A binder at this site on pyrophosphatase PpaX, from Nitrososphaerota, faced a mixed chemical problem. The largely helical surface set oily side chains beside charged and hydroxyl-bearing ones, and covering the former can mean stripping water from the latter.

Target sequence: MPRLGVIFDLDGTLIKFPEPWIREARREFLNWLVNTFPVDIEAIDELSIPQIIEKVADGDRSMYRLLRGVANSMYVKREMEAAENAAVREGVVELLEELRRMGVSMSIATNNCRDAAILSLDTAGIREYFDCVVSRSDVEEMKPSPEMLLKAAYATNTPLSMGMHVGDSVVDVLAARSIGMMAISVTGGVHSLEKLLPSRPHFIIERPIQLLEILR

Starting 69-residue minibinder: MEDKLEKIFEKVREKYKRWRQRGEKLLESSDEFDEEQLEEAMRIIFKLSLFKAALSKKNIIPLLDDDDD

The binder met the site with two helices and the loop between them. Each mutant was compared with the reference, the best design up to that point, which was at first the starting one. All structures and binding effects here were computed and would need experiments to confirm them.

## Mutant 1: position 31

The predicted outcome of D to M at position 31 was a gain in binding. This loop aspartate had formed a salt bridge with the target's R65, whereas methionine lay against both R65 and R68. Arginine has a hydrocarbon stem beneath its charge, which probably suited the flexible, nonpolar replacement. This mutant became the reference.

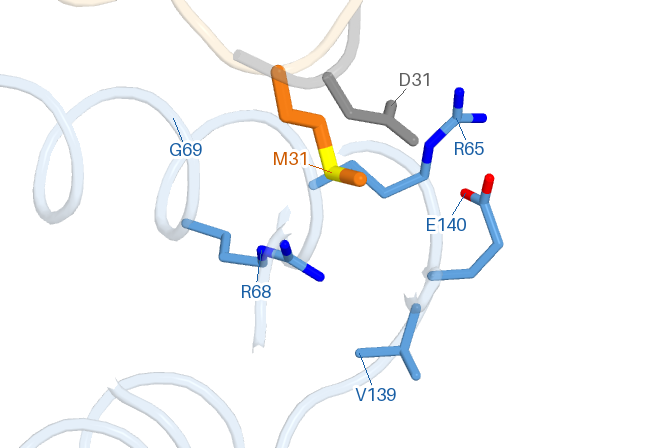
D to M at position 31 near target R65 and R68, with the old side chain gray, the new one orange and target residues blue. Each close-up shows one of several predicted models, with close polar atoms joined by dashes; the discussion ignores those that don't recur across predictions.

## Mutant 2: position 38

Put simply, L to F at position 38 was predicted to make the binder stick far less tightly. Leucine, in the second helix, had rested on the target's V70 and S73. The mutant could not be placed reliably, so no contacts explained the loss, and it was dropped.

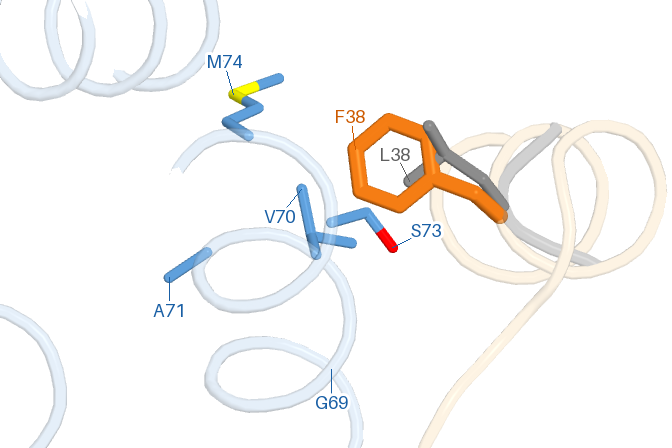
L to F at position 38, overlaid on the reference pose near target V70, S73 and M74.

## Mutant 3: positions 20, 34, 38 and 53

Taken together, R to K at position 20, D to S at 34, L to F at 38 and A to Q at 53 appeared to favor binding in the model. Lysine kept the salt bridge to the target's D60, and position 34 still had no lasting contact. Phenylalanine added target M74 to V70 and S73, glutamine newly reached P38, and the binder's E24 lost its hydrogen bond to target S62.

No single mutation could take the credit, although the effect of F38 evidently depended on its company. All four were carried forward in the new reference.

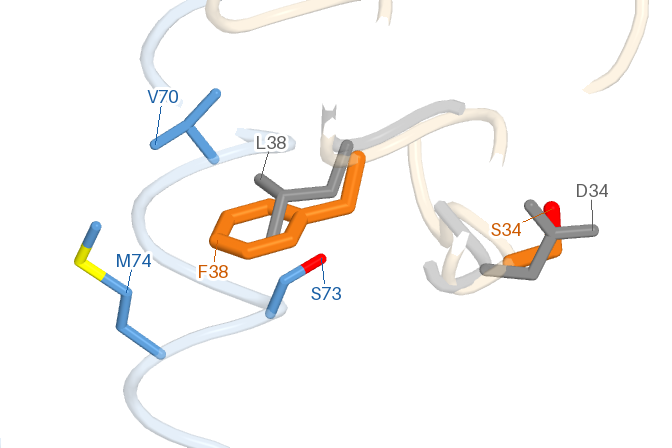
L to F at position 38 and D to S at 34, with target V70, S73 and M74.

## Mutant 4: position 27

With L to E at position 27, the complex was expected to be much less stable. This first-helix leucine had nestled against the target's S62, R65 and L66, with a backbone hydrogen bond to R65. No trustworthy pose emerged for glutamate, whose charge may have been costly to bury beside L66. Leucine stayed.

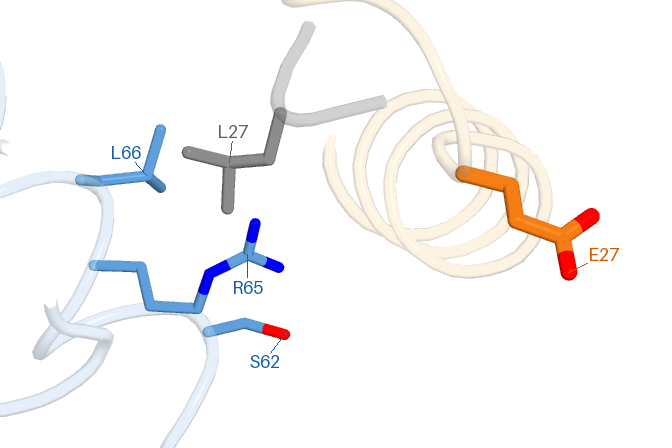
L to E at position 27, overlaid on the reference pose near target S62, R65 and L66.

## Mutant 5: positions 32 and 42

Combining E to L at position 32 with M to L at 42 sharply weakened predicted affinity. The loop glutamate had hydrogen-bonded to the target's S137, while its replacement only grazed N72. Position 42 still met target W32 and V70. The lost bond was the likelier culprit, though this pair could not establish that. Neither mutation was kept.

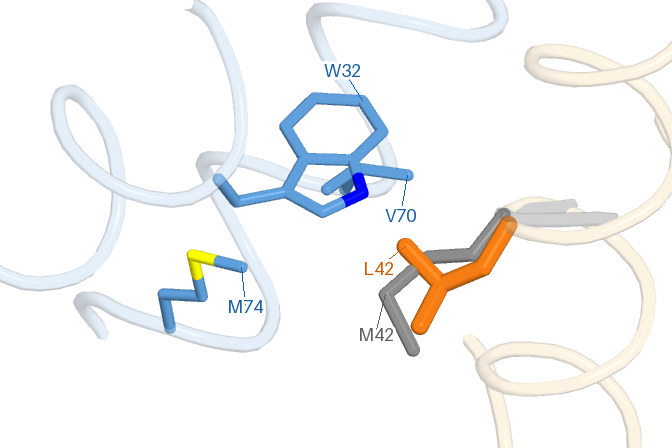
M to L at position 42 beside target W32, V70 and M74.

## Mutant 6: positions 20, 26, 27 and 31

Per the model, binding moved steeply downward after K to R at position 20, L to A at 26, L to Y at 27 and M to L at 31. The original residues had engaged the target's D60, S62, R65, L66 and R68. Without a dependable pose, blame could not be divided, and the set was discarded.

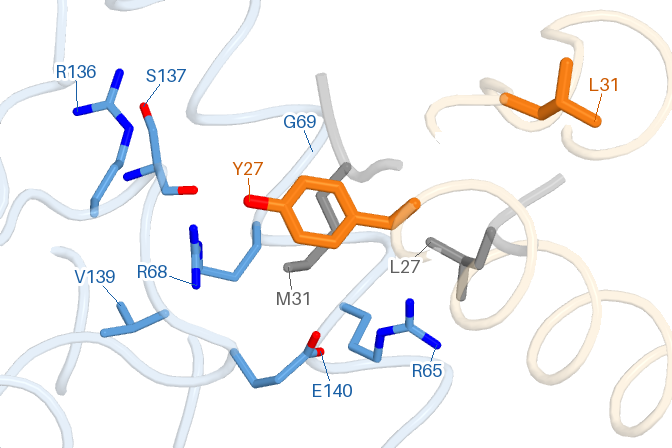
L to Y at position 27 and M to L at 31, overlaid on the reference pose near target R65, R68 and G69.

## Mutant 7: positions 30 and 45

The computed result of S to G at position 30 with I to L at 45 was stronger binding. Glycine brushed the target's R65, where serine had made no consistent contact. Leucine kept isoleucine's place among target W32, F37, M63, L66 and L67 but gave up V70. The contacts did not explain the gain, which might have come from a more pliable loop or leucine's greater liking for helices. This mutant became the reference.

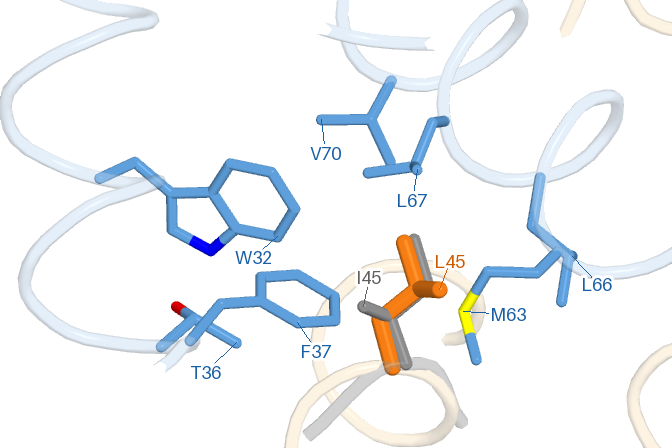
I to L at position 45 among target W32, F37, M63, L66, L67 and V70.

## Mutant 8: position 32

E to F at position 32 made the modelled binder hold on far less tightly. The ring lay against the target's N72 and S137, and the binder's L45 picked up target V70, but the hydrogen bond to S137 was gone. Extra packing apparently could not replace glutamate's polar interaction, and E32 remained.

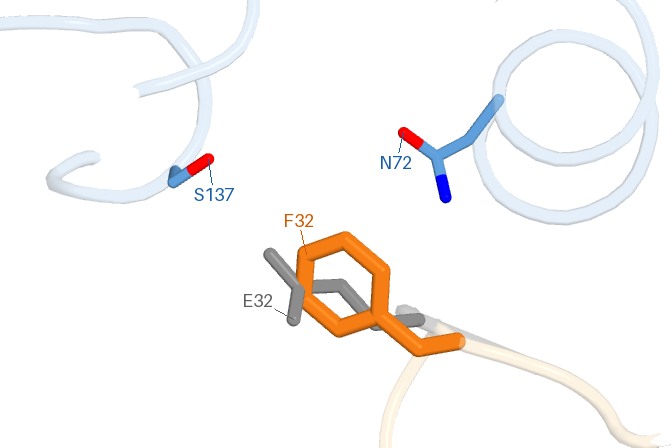
E to F at position 32 beside target N72 and S137.

## Mutant 9: positions 23 and 45

As a pair, G to W at position 23 and L to S at 45 appeared to disfavor binding strongly in the prediction. Glycine had skimmed the target's L66, and leucine had occupied the hydrophobic cluster. The mutant's placement was uncertain, so crowding by tryptophan and a gap left by serine were both only possibilities. Neither mutation was retained.

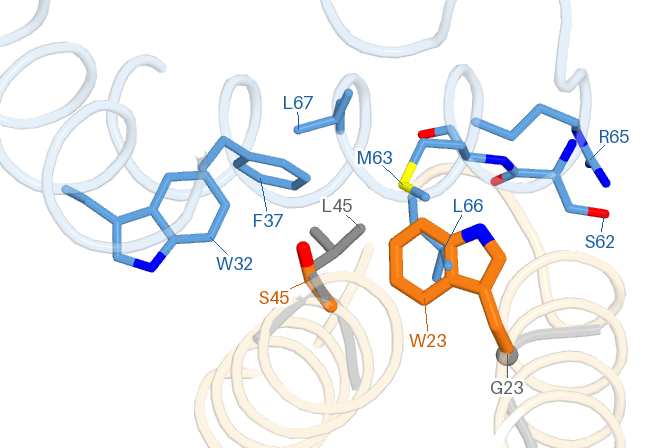
L to S at position 45 and G to W at 23, overlaid on the reference pose near target W32, F37, M63 and L66.

## Mutant 10: position 23

Once the binder acquired G to M at position 23, the predicted complex was less stable. Methionine pressed against the target's S62 and L66, the binder's E24 regained its bond to S62, and its F33 and A41 reached L66. These added contacts did not account for the decline, though the first helix may have sat better without a side chain here. Glycine was kept.

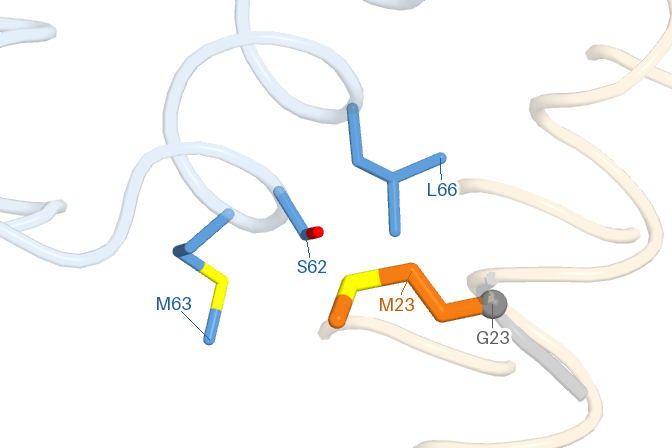
G to M at position 23 beside target S62, M63 and L66.

## Mutant 11: position 45

L to R at position 45 greatly lowered computed affinity. Leucine had been surrounded by the target's W32, F37, M63, L66 and L67, while the arginine mutant found no convincing arrangement. A charge presumably fared badly among side chains that offered it little compensation for lost water. The reference stood.

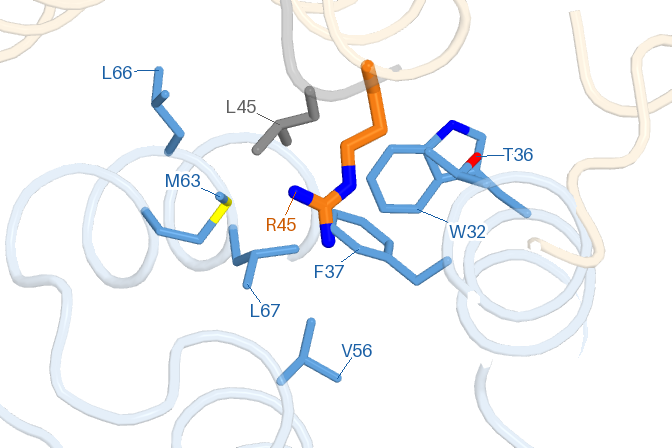
L to R at position 45, overlaid on the reference pose among target W32, F37, M63, L66 and L67.

## Mutant 12: position 32

According to the model, binding fell a long way after E to I at position 32. Isoleucine lost the hydrogen bond to the target's S137 and found no stable partner. The binder also moved, and its L45 left target M63, suggesting that glutamate had helped to position the wider interface. The mutation was dropped.

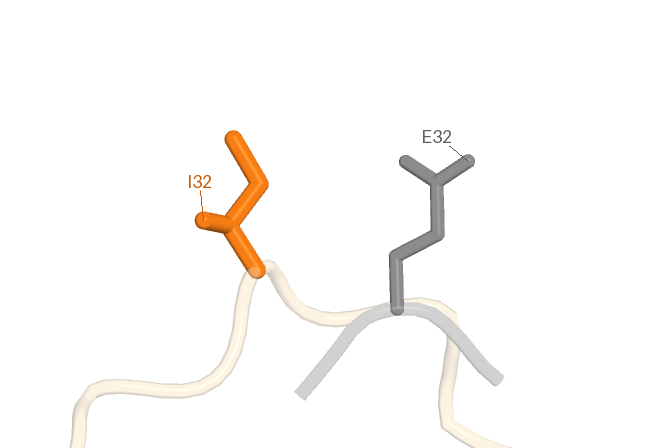
E to I at position 32, with the old binder overlaid on the new pose and no target residue near enough to draw.

## Mutant 13: positions 31 and 48

The predicted outcome of M to Q at position 31 with L to W at 48 was a large loss of binding. Glutamine kept the target's R65 but not R68. Tryptophan, in the second helix, spread beyond leucine's partner M63 to target D60, S62 and L66. Meanwhile the binder's E32 lost S137 and its L45 lost M63. The ring may have displaced its neighbors, but neither mutation was tested alone, and neither was kept.

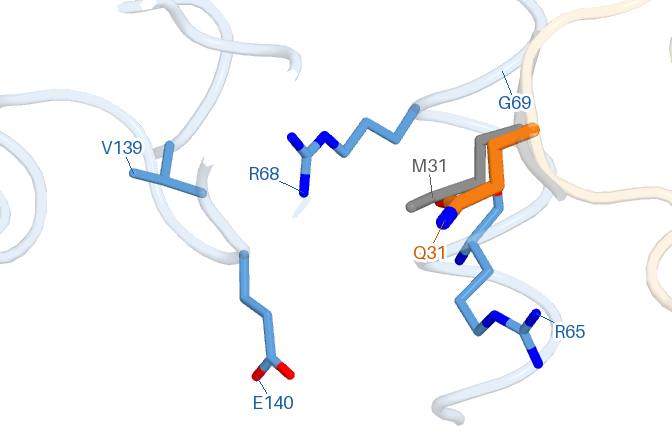
M to Q at position 31 near target R65 and R68.

## Mutant 14: positions 32 and 48

In short, E to Y at position 32 with L to A at 48 was expected to loosen the binder's grip severely. Glutamate had bonded to the target's S137 and leucine had covered M63, but the mutant yielded no credible complex. The result fitted the other replacements of E32, although the shortened side chain at 48 could also have contributed. Both were set aside.

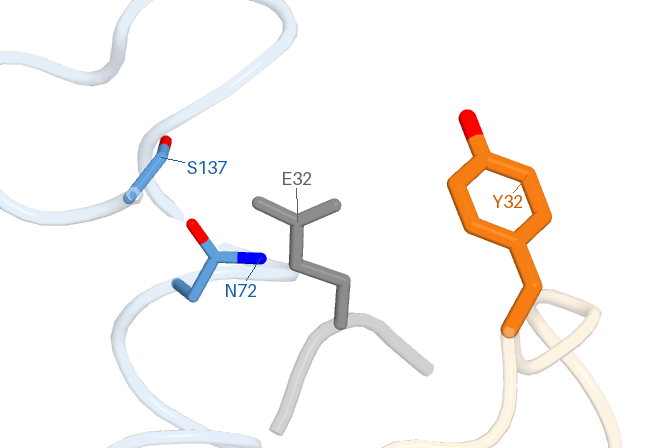
E to Y at position 32, overlaid on the reference pose near target N72 and S137.

## Mutant 15: position 33

On its own, F to W at position 33 appeared to disfavor computed binding. The loop phenylalanine had lain over the target's G69. Tryptophan also reached L66 and V70, and the binder's M31 gained target G69, but its E32 lost S137 and its L45 lost M63. The larger ring seemed to win local contacts by unsettling others, and F33 stayed.

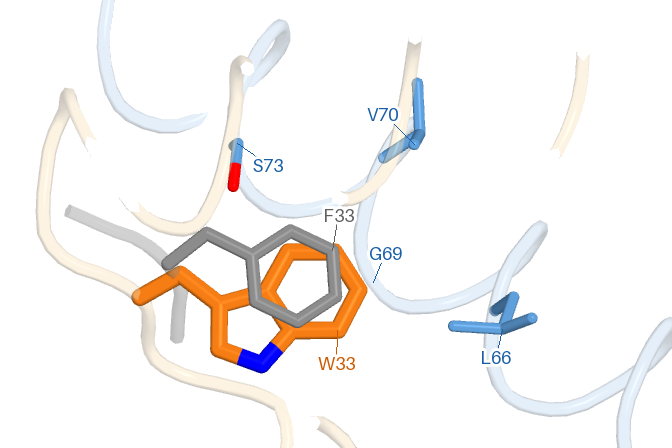
F to W at position 33 beside target L66, G69 and V70.

## Mutant 16: positions 33 and 44

Given F to Y at position 33 and I to Y at 44, the complex was predicted to be far less stable. Phenylalanine had covered the target's G69, and isoleucine had lightly touched L66. The new hydroxyls or added bulk may have fitted poorly, but no reliable pose was available to show it. The reference was unchanged.

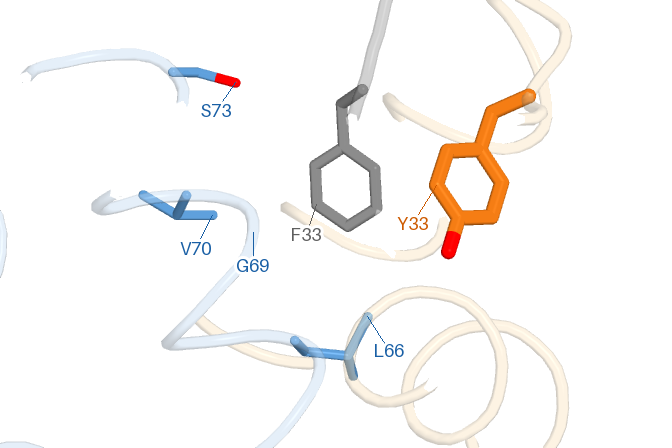
F to Y at position 33, overlaid on the reference pose near target L66, G69 and V70.

## What the predictions favored

Mutant 7 was the best design overall, with a confidently modelled interface and far better predicted binding than the start.

Final sequence: MEDKLEKIFEKVREKYKRWKQRGEKLLESGMEFSEEQFEEAMRILFKLSLFKQALSKKNIIPLLDDDDD

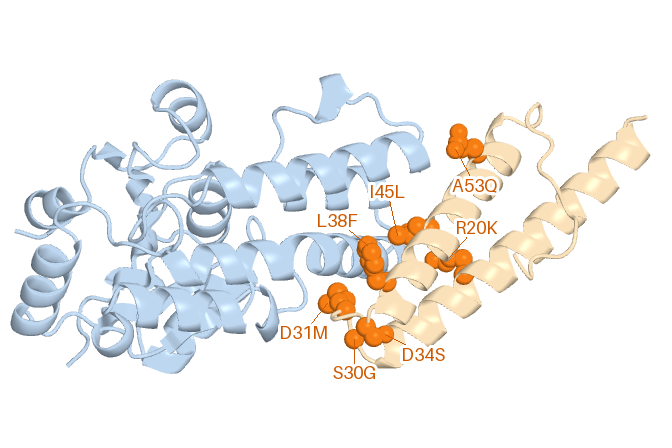
The final complex, with the target pale blue, the binder pale orange and side chains differing from the start as orange spheres.

The predictions favored a nonpolar core, with the binder's L45 in the target's W32, F37, M63, L66 and L67 cluster and its L27 against S62, R65 and L66. Binder M42, L48 and F38 extended this packing, though phenylalanine at 38 helped or was tolerated only alongside other mutations. In the loop, the model preferred methionine to aspartate at 31, along target R65 and R68, and phenylalanine to tryptophan at 33, over G69.

Among the polar contacts, binder E32 to target S137 had the strongest support, since every mutant that replaced it fared far worse. A positive residue at binder position 20 paired with target D60, and binder S49 bonded to the backbone of target T36, though neither was tested in isolation.

The predictions argued against charges at binder positions 27 and 45, nonpolar replacements at 32, and added bulk at 23 or 33. Extra contacts repeatedly failed to improve modelled binding, so the target appeared to favor well-fitted nonpolar side chains that left the bond to its S137 intact.